# Side chains at a nanobody interface with a YqcC-like protein

A lone tryptophan lies among the helices and loops that form the binding site on this target, a YqcC-like domain-containing protein from Cardiobacterium. The binder is a nanobody (VHH).

Target sequence: MNALEHMHELLAALELALLEAGWWGDASPDDAALTSIEPFCVDTLRFSEWLQWVYIPKMRDYIASQGALPERSGLLAIAEEAWRGSAEDTRGLLLVMRALDGLVNNDAATPQHLQEVRRRYQRH

Starting nanobody: QLQLVESGGGLVQAGGSMRLSCAASGTIDFYIMGWHRQAPGKQRELVAKIGFSSTKYDDSVKGRFTISRDNTKNTVYLQMNSLKVEDTAVYYCAARDFFAPDYQYWGQGTQVTVSS

Co-folded model of the target and the binder:
């Protein structure tokens, strides 16, 4: 499975992980919130909302049009700060964040991260 | 790696106009683009930034400067009107991936000098 196929797999796992945490919303934020030019739409969206409504669809568009992954990713650090002390179970989300960063950054531990995500979100 | 090259700077009289261009070496479709400036002895500061459908300006340039982008030409523009001596600076083009916290790619800059 090539890197783009792994990215599609991780984006699907991210949807499942957001559902597991109870953070998958049914109603889209308005256009002004989605088009914030601040990093991660920090002024208009929670990080989970940014993942659902901005990151996932734009990353799918990115890989479809560019045929490649971006050069860098730093999602895990932001997720750890955003979800510190959260009442919800974010362990699955943090596994996915780690795998996304590993895949994009070409981290040597990426195969292990992918396996951890598959164990949690793939059936058999 | 994205490379950015500014052009269009030079000498202009106060009250005049100037347009800066920033040519990118590849697609800018997924980047937040920005113009920053650095006056002598000062820190670099944001002038304007443009996302996919929205813009933001520093208060000192609102109503005088306009940022725009042409994704088909991989180019960003800064139209500067009603120029003031205080606008004298080196102007830098910058690009940030939509999922990155900070600007990752910077041009080498173009000098704008506004004379009274």
């Amino acid at each position: 499975m090539n890197a783009l196929e792994h990215m599609h797999e991780l984006l699907a796992a991210l949807e499942l992980a957001l559902l597991e945490a109870g953070w998958w919303g049914d109603a889209s934020p308005d256009d002004a919130a989605l088009t914030s030019i601040e990093p991660f739409c920090v002024d208009t969206l929670r990080f989970s909302e940014w993942l659902q409504w901005v990151y996932i669809p734009k990353m799918r568009d990115y890989i479809a049009s560019q045929g490649a992954l971006p050069e860098r990713s730093g999602l895990l650090a932001i997720a750890e700060e955003a979800w510190r002390g959260s009442a919800e179970d974010t362990r699955g989300l943090l596994l996915v964040m780690r795998a996304l960063d590993g895949l994009v950054n070409n981290d040597a531990a990426t195969p292990q991260h992918l396996q951890e995500v598959r164990r949690r979100y793939q059936r058999h | 790696q994205l490379q950015l090259v500014e052009s269009g700077g030079g000498l202009v009289q106060a009250g005049g106009s100037m347009r800066l261009s920033c040519a990118a070496s590849g697609t800018i479709d997924f980047y937040i683009m920005g113009w920053h400036r650095q006056a002598p002895g000062k820190q670099r500061e944001l002038v304007a930034k443009i996302g996919f459908s929205s813009t933001k300006y520093d208060d000192s340039v609102k109503g005088r400067f306009t940022i725009s982008r042409d994704n088909t030409k991989n180019t960003v523009y800064l139209q500067m009107n009603s120029l003031k001596v205080e606008d004298t600076a080196v102007y830098y083009c910058a690009a940030r991936d939509f999922f990155a916290p900070d600007y990752q790619y910077w041009g080498q800059g173009t000098q704008v000098t506004v004379s009274s």

Every structure here is computed, and every verdict on binding comes from a predicted interface, with nothing measured. Numbering runs sequentially along each chain and follows no antibody scheme. Each design makes substitutions in the template, the best nanobody so far, and is compared with it.

## 1. What does F98L do in CDR3?

The binder's F98 rests against target V54, Y55 and K58. With leucine there, predicted binding is essentially unchanged, and the template stays. L98 keeps only target K58, while binder F99 picks up target Y62, so the ring at 98 seems dispensable.

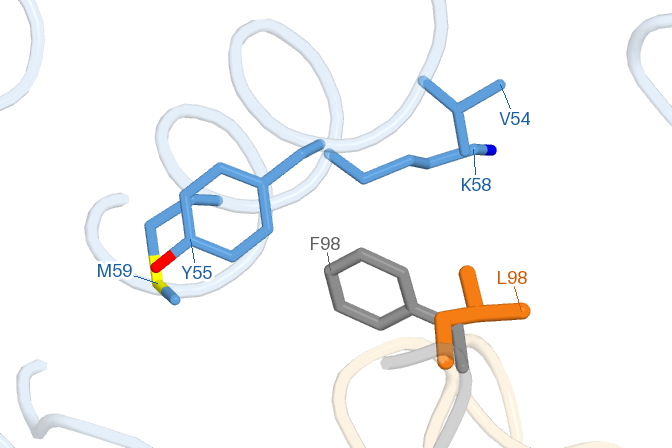
F98L beside target V54, Y55, K58 and M59, with the old side chain gray, the new one orange and target residues blue. Dashes in these pictures mark polar contacts in a single prediction; the text counts only contacts that most of the models share.

## 2. How does S54K fare in CDR2?

Binder S54 hydrogen-bonds to the backbone of target T35. The lysine design scores above the template and replaces it. K54 lies along target T35 and bonds to the backbone of A32, suggesting that its reach is useful. Elsewhere, binder I32 and F99 gain contacts while F52 and F98 lose some.

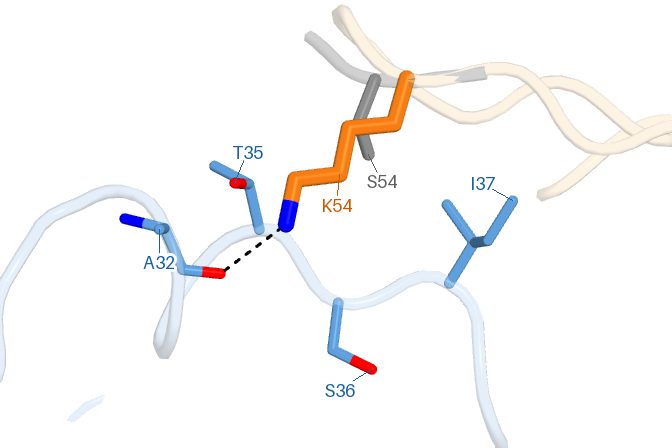
S54K with target A32, T35, S36 and I37.

## 3. Does Y105L make a difference?

In CDR3, Y105 leans on target E71 and hydrogen-bonds to it. Leucine is predicted to be tolerated, but is not carried forward. L105 has no stable contact, though new packing by other CDR3 residues against target P39 and R72 may compensate.

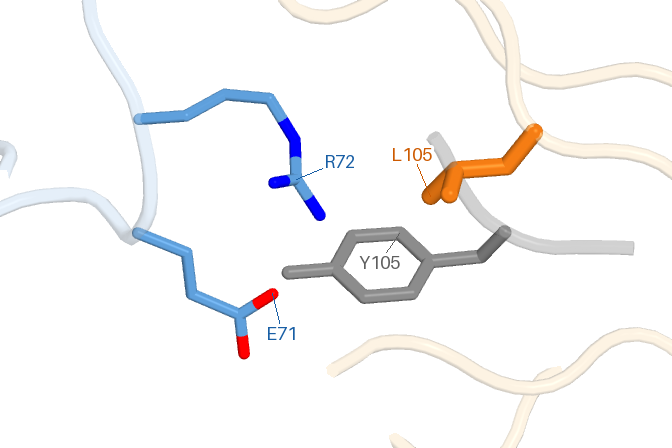
Y105L near target E71 and R72.

## 4. What if F98G removes a side chain?

The template's F98 now touches only target K58. Glycine scores about level, so the template keeps phenylalanine. G98 merely grazes target F40, W50 and K58, which suggests that bulk here contributes little.

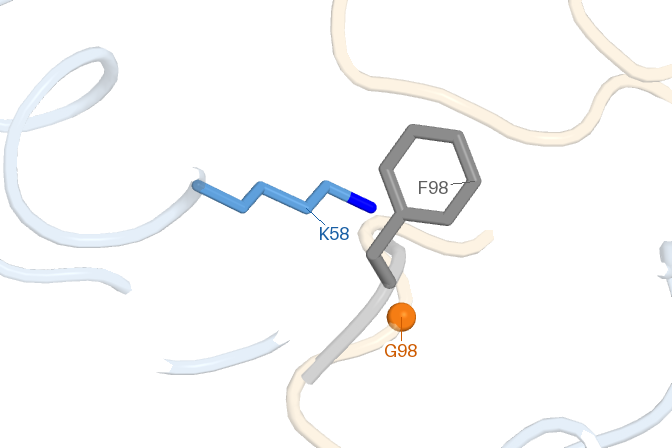
F98G next to target K58.

## 5. What comes of G51L+F99D?

Binder G51 brushes target I37, while binder F99 nestles among target Y55, K58, M59, Y62 and P70. The pair is predicted to be severely damaging and is dropped. No reliable bound arrangement emerges. A carboxylate in a largely hydrophobic pocket could be costly, as could crowding at 51, but the effects cannot be separated.

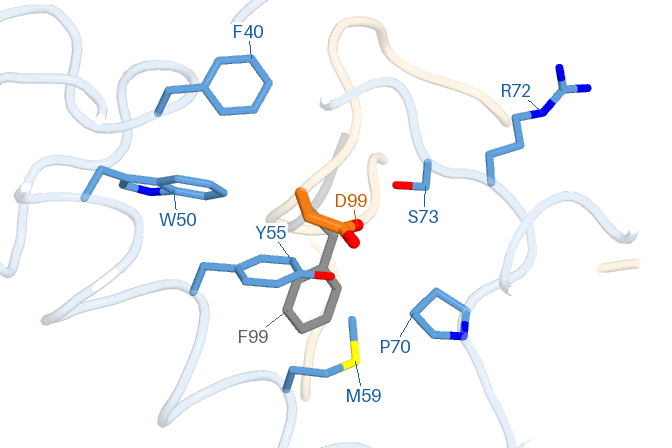
F99D among target F40, W50, Y55, M59 and P70.

## 6. Does the methyl group removed by A100G matter?

A100 in CDR3 makes only glancing contact with target F40. Predicted binding is improved, and G100 joins the template. Glycine is just as marginal a contact, but binder P101 now meets target P39. Extra backbone freedom may let the loop settle more closely.

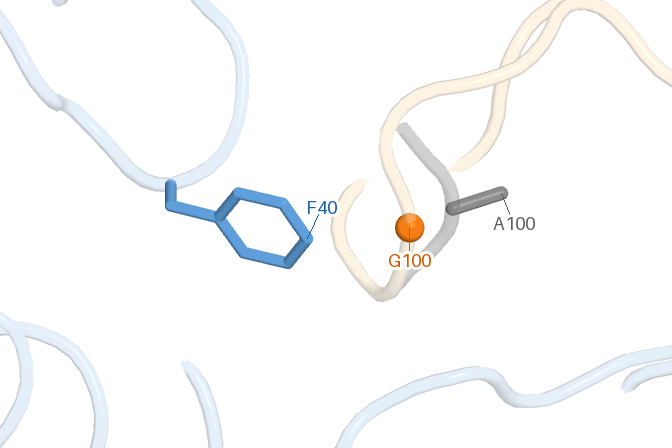
A100G beside target F40.

## 7. How does F30M+Q104I compare?

F30 in CDR1 covers target D61, Y62, S65 and Q66, and Q104 in CDR3 touches target R72. This design scores below the template and is set aside. M30 contacts target K58 and Y62, while I104 still meets R72. Reduced coverage of the helix is a plausible cause, although either substitution could be responsible.

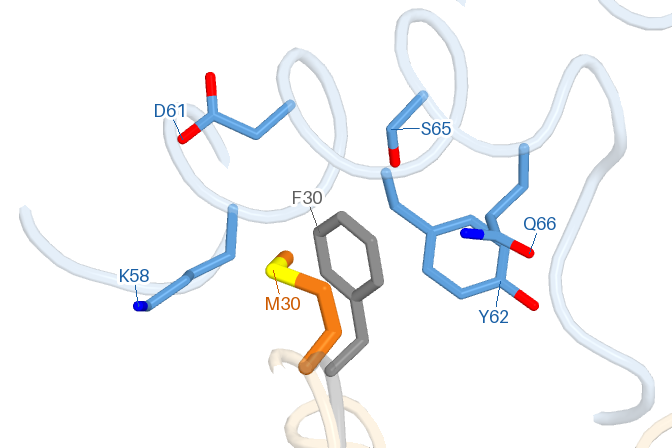
F30M with target K58, D61, Y62, S65 and Q66.

## 8. What about F98L+Q104D?

Binder F98 sits against target K58, and binder Q104 against target R72. The combination is predicted to be advantageous and becomes the template. L98 retains the K58 contact, and both D104 and the binder's existing D102 form salt bridges with R72. Since F98L alone is neutral in design 1, charge pairing is the likelier explanation, though Q104D is not tested alone.

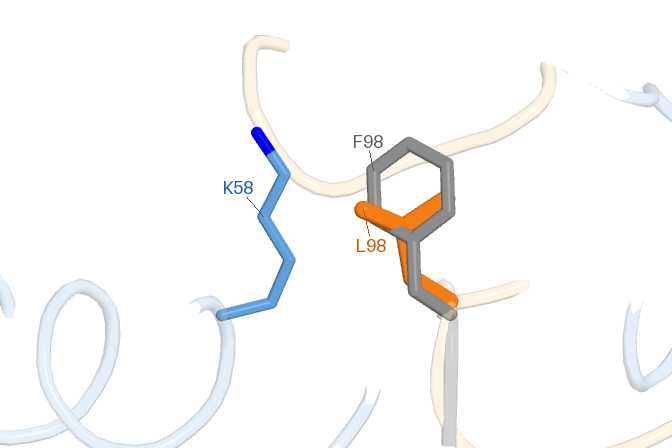
F98L alongside target K58.

## 9. What happens with K49Y?

K49 in CDR2 lies against target I37 and forms a salt bridge with E38. Tyrosine is expected to hurt, so lysine stays. Y49 preserves the packing but cannot supply a positive charge, which probably explains the decline. Binder F30 also loses target S65, and binder D102 its bridge to R72.

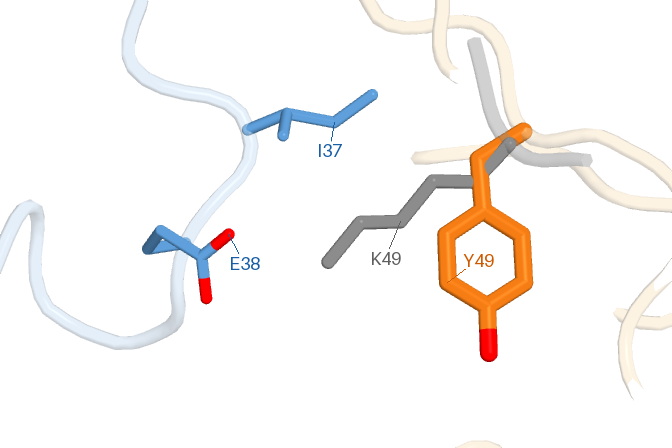
K49Y near target I37 and E38.

## 10. How does R96K, a swap of positive residues, turn out?

R96 in CDR3 hydrogen-bonds to the backbone of target I37 and rests on P39. Predicted binding is sharply reduced, and the template stands. K96 finds no lasting partner, and binder P101 and D102 lose their links to target P39 and R72. Charge alone appears insufficient: arginine's longer reach and flat guanidinium group probably suit this loop.

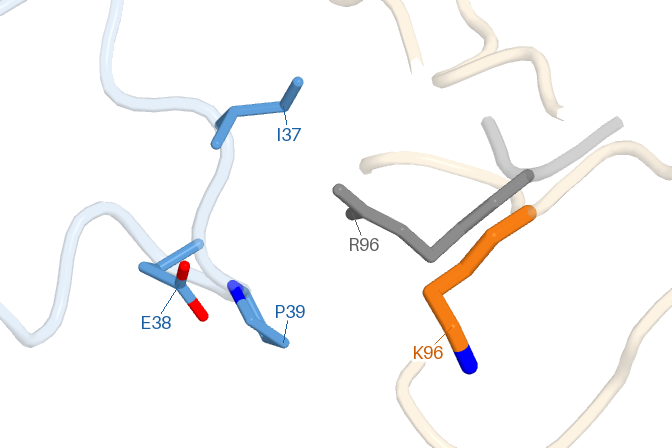
R96K with target I37, E38 and P39.

## 11. What is the effect of F99V?

The ring of binder F99 contacts target Y55, K58, M59, Y62 and P70. Valine scores far below the template and is discarded. The nanobody can no longer be placed with confidence. Valine is hydrophobic but short, so this pocket seems to need size as well as nonpolar character.

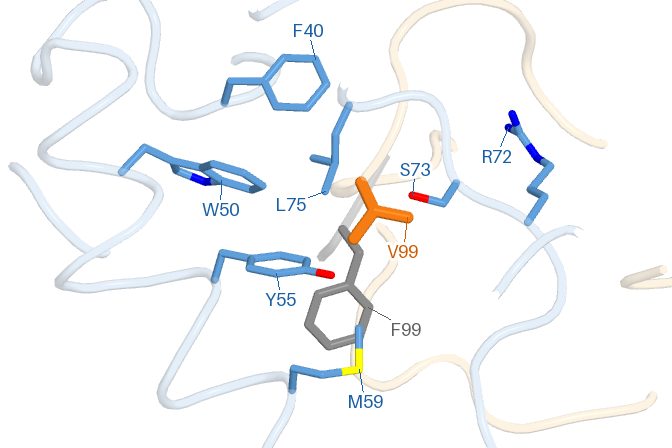
F99V amid target F40, W50, Y55, M59 and L75.

## 12. Where does K54G lead?

Binder K54 touches target A32 and T35 and bonds to the A32 backbone. Glycine is expected to hurt badly, and lysine is retained. G54 only skims target I37. With no side chain, it presumably cannot hold this edge of the site as lysine does.

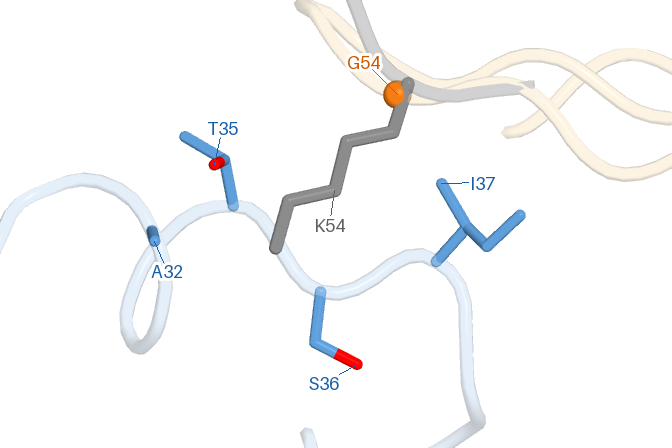
K54G beside target A32, T35, S36 and I37.

## 13. And K54G+R96E?

Binder K54 and R96 hydrogen-bond to the target backbone at A32 and I37, respectively. Predicted binding is greatly reduced, and neither substitution is kept. There is no trustworthy complex to inspect. Glutamate cannot donate arginine's hydrogen bond and may repel target E38, but K54G is already very damaging alone, so the share due to R96E is unknown.

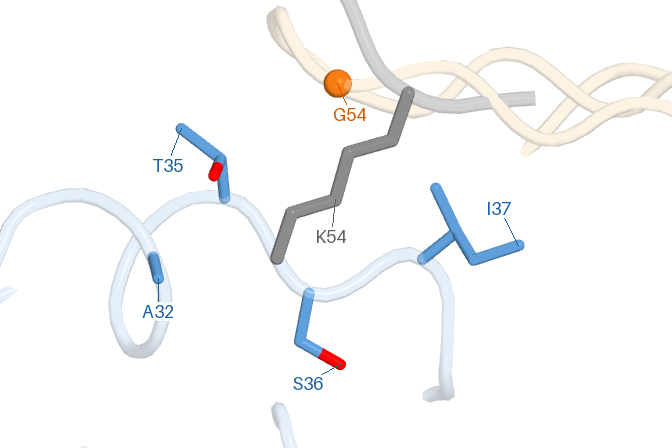
K54G shown with target A32, T35, S36 and I37.

## 14. What do the histidines of T27H+Y105H bring?

T27 in CDR1 scarcely reaches target Q66, while binder Y105 rests on target E71. The design scores far below the template, which remains in place. H27 stays peripheral, H105 only brushes target E71 and R72, and binder F30 and D102 lose their links to target S65 and R72. Because Y105L gives up E71 harmlessly, that loss explains the drop poorly, and neither histidine can be singled out.

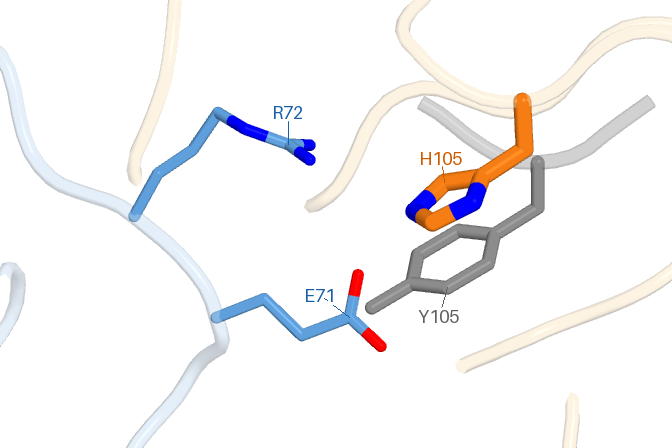
Y105H next to target E71 and R72.

## 15. How does leucine do in K49L?

Binder K49 combines packing against target I37 with a salt bridge to E38. Leucine is predicted to be highly damaging and is not adopted. L49 still touches I37, as binder K56 now does, but its bridge is gone and binder P101 leaves target P39. As with tyrosine, packing apparently cannot replace the charge.

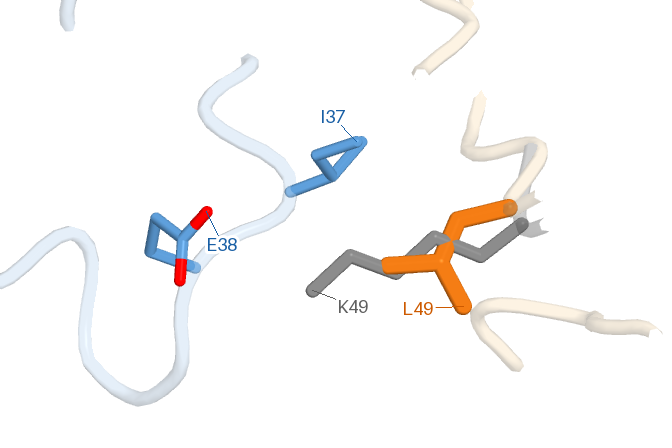
K49L with target I37 and E38.

## 16. What follows from S53G?

S53 in CDR2 has no consistent contact with the target. Glycine is expected to help, and this design becomes the template. G53 makes no steady contact either, but binder F52 now meets target T35, and binder K54 adds hydrogen bonds to that threonine's backbone and side chain. A more flexible turn may position these neighbors better.

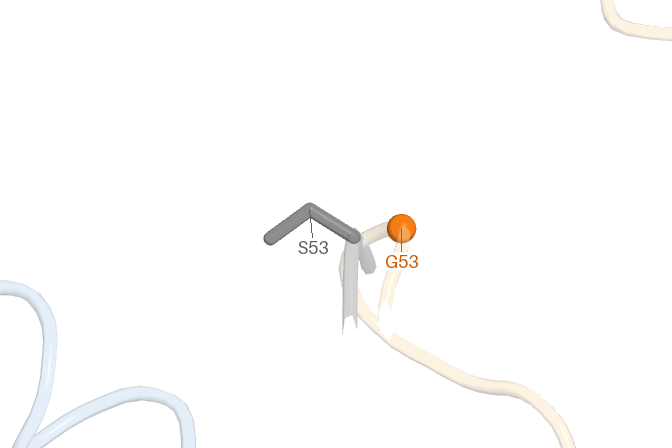
S53G, with no target residue close enough to be drawn.

## 17. What does changing the ring with F30H do?

Binder F30 lies across target D61, Y62 and S65. Predicted binding is reduced, so phenylalanine stays. H30 touches target Y62 and Q66 and hydrogen-bonds to S65, but loses D61. The new bond seems a poor trade for a larger, more hydrophobic ring.

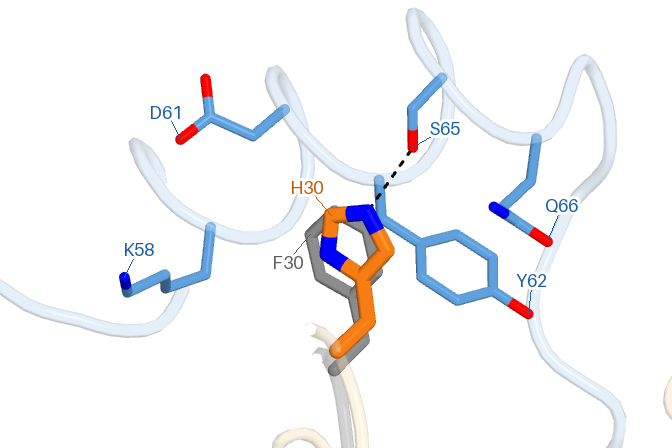
F30H near target K58, D61, Y62, S65 and Q66.

## What does this target want from a binder?

The best of the series is design 16, which carries S53G+S54K+F98L+A100G+Q104D. It scores far above the starting nanobody and has a confidently predicted interface.

Final nanobody: QLQLVESGGGLVQAGGSMRLSCAASGTIDFYIMGWHRQAPGKQRELVAKIGFGKTKYDDSVKGRFTISRDNTKNTVYLQMNSLKVEDTAVYYCAARDLFGPDYDYWGQGTQVTVSS

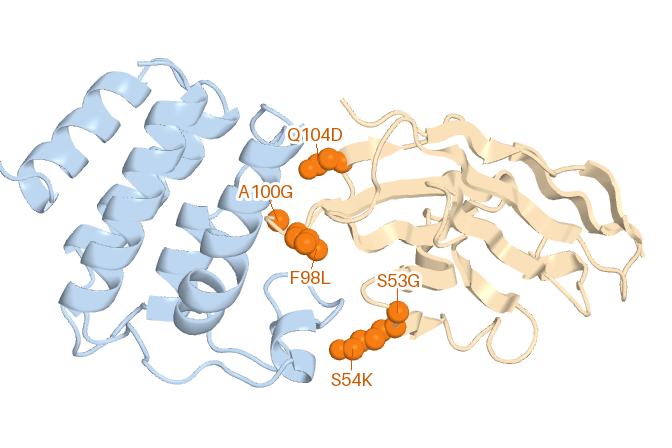
The whole final complex, with the target pale blue, the binder pale orange and side chains that differ from the start as orange spheres.

The predictions favor large hydrophobic rings against the target's helices. Binder F99 fills the pocket around target Y55, M59, Y62 and P70, and binder F30 covers target D61, Y62 and S65. Along the target stretch from A32 to P39, they favor long, positively charged binder side chains: K49 to pair with E38, K54 to reach A32 and T35, and arginine at 96 to bond to the I37 backbone. Target R72 appears to prefer acidic partners, supplied by binder D102 and D104.

Glycine is favored at binder positions 53 and 100, probably because it helps neighboring residues fit. Position 98 is permissive, and 105 tolerates leucine. The predictions argue against shrinking F99, putting a polar ring at 30, removing the charge at 49, stripping the side chain from 54, or treating lysine as a stand-in for R96.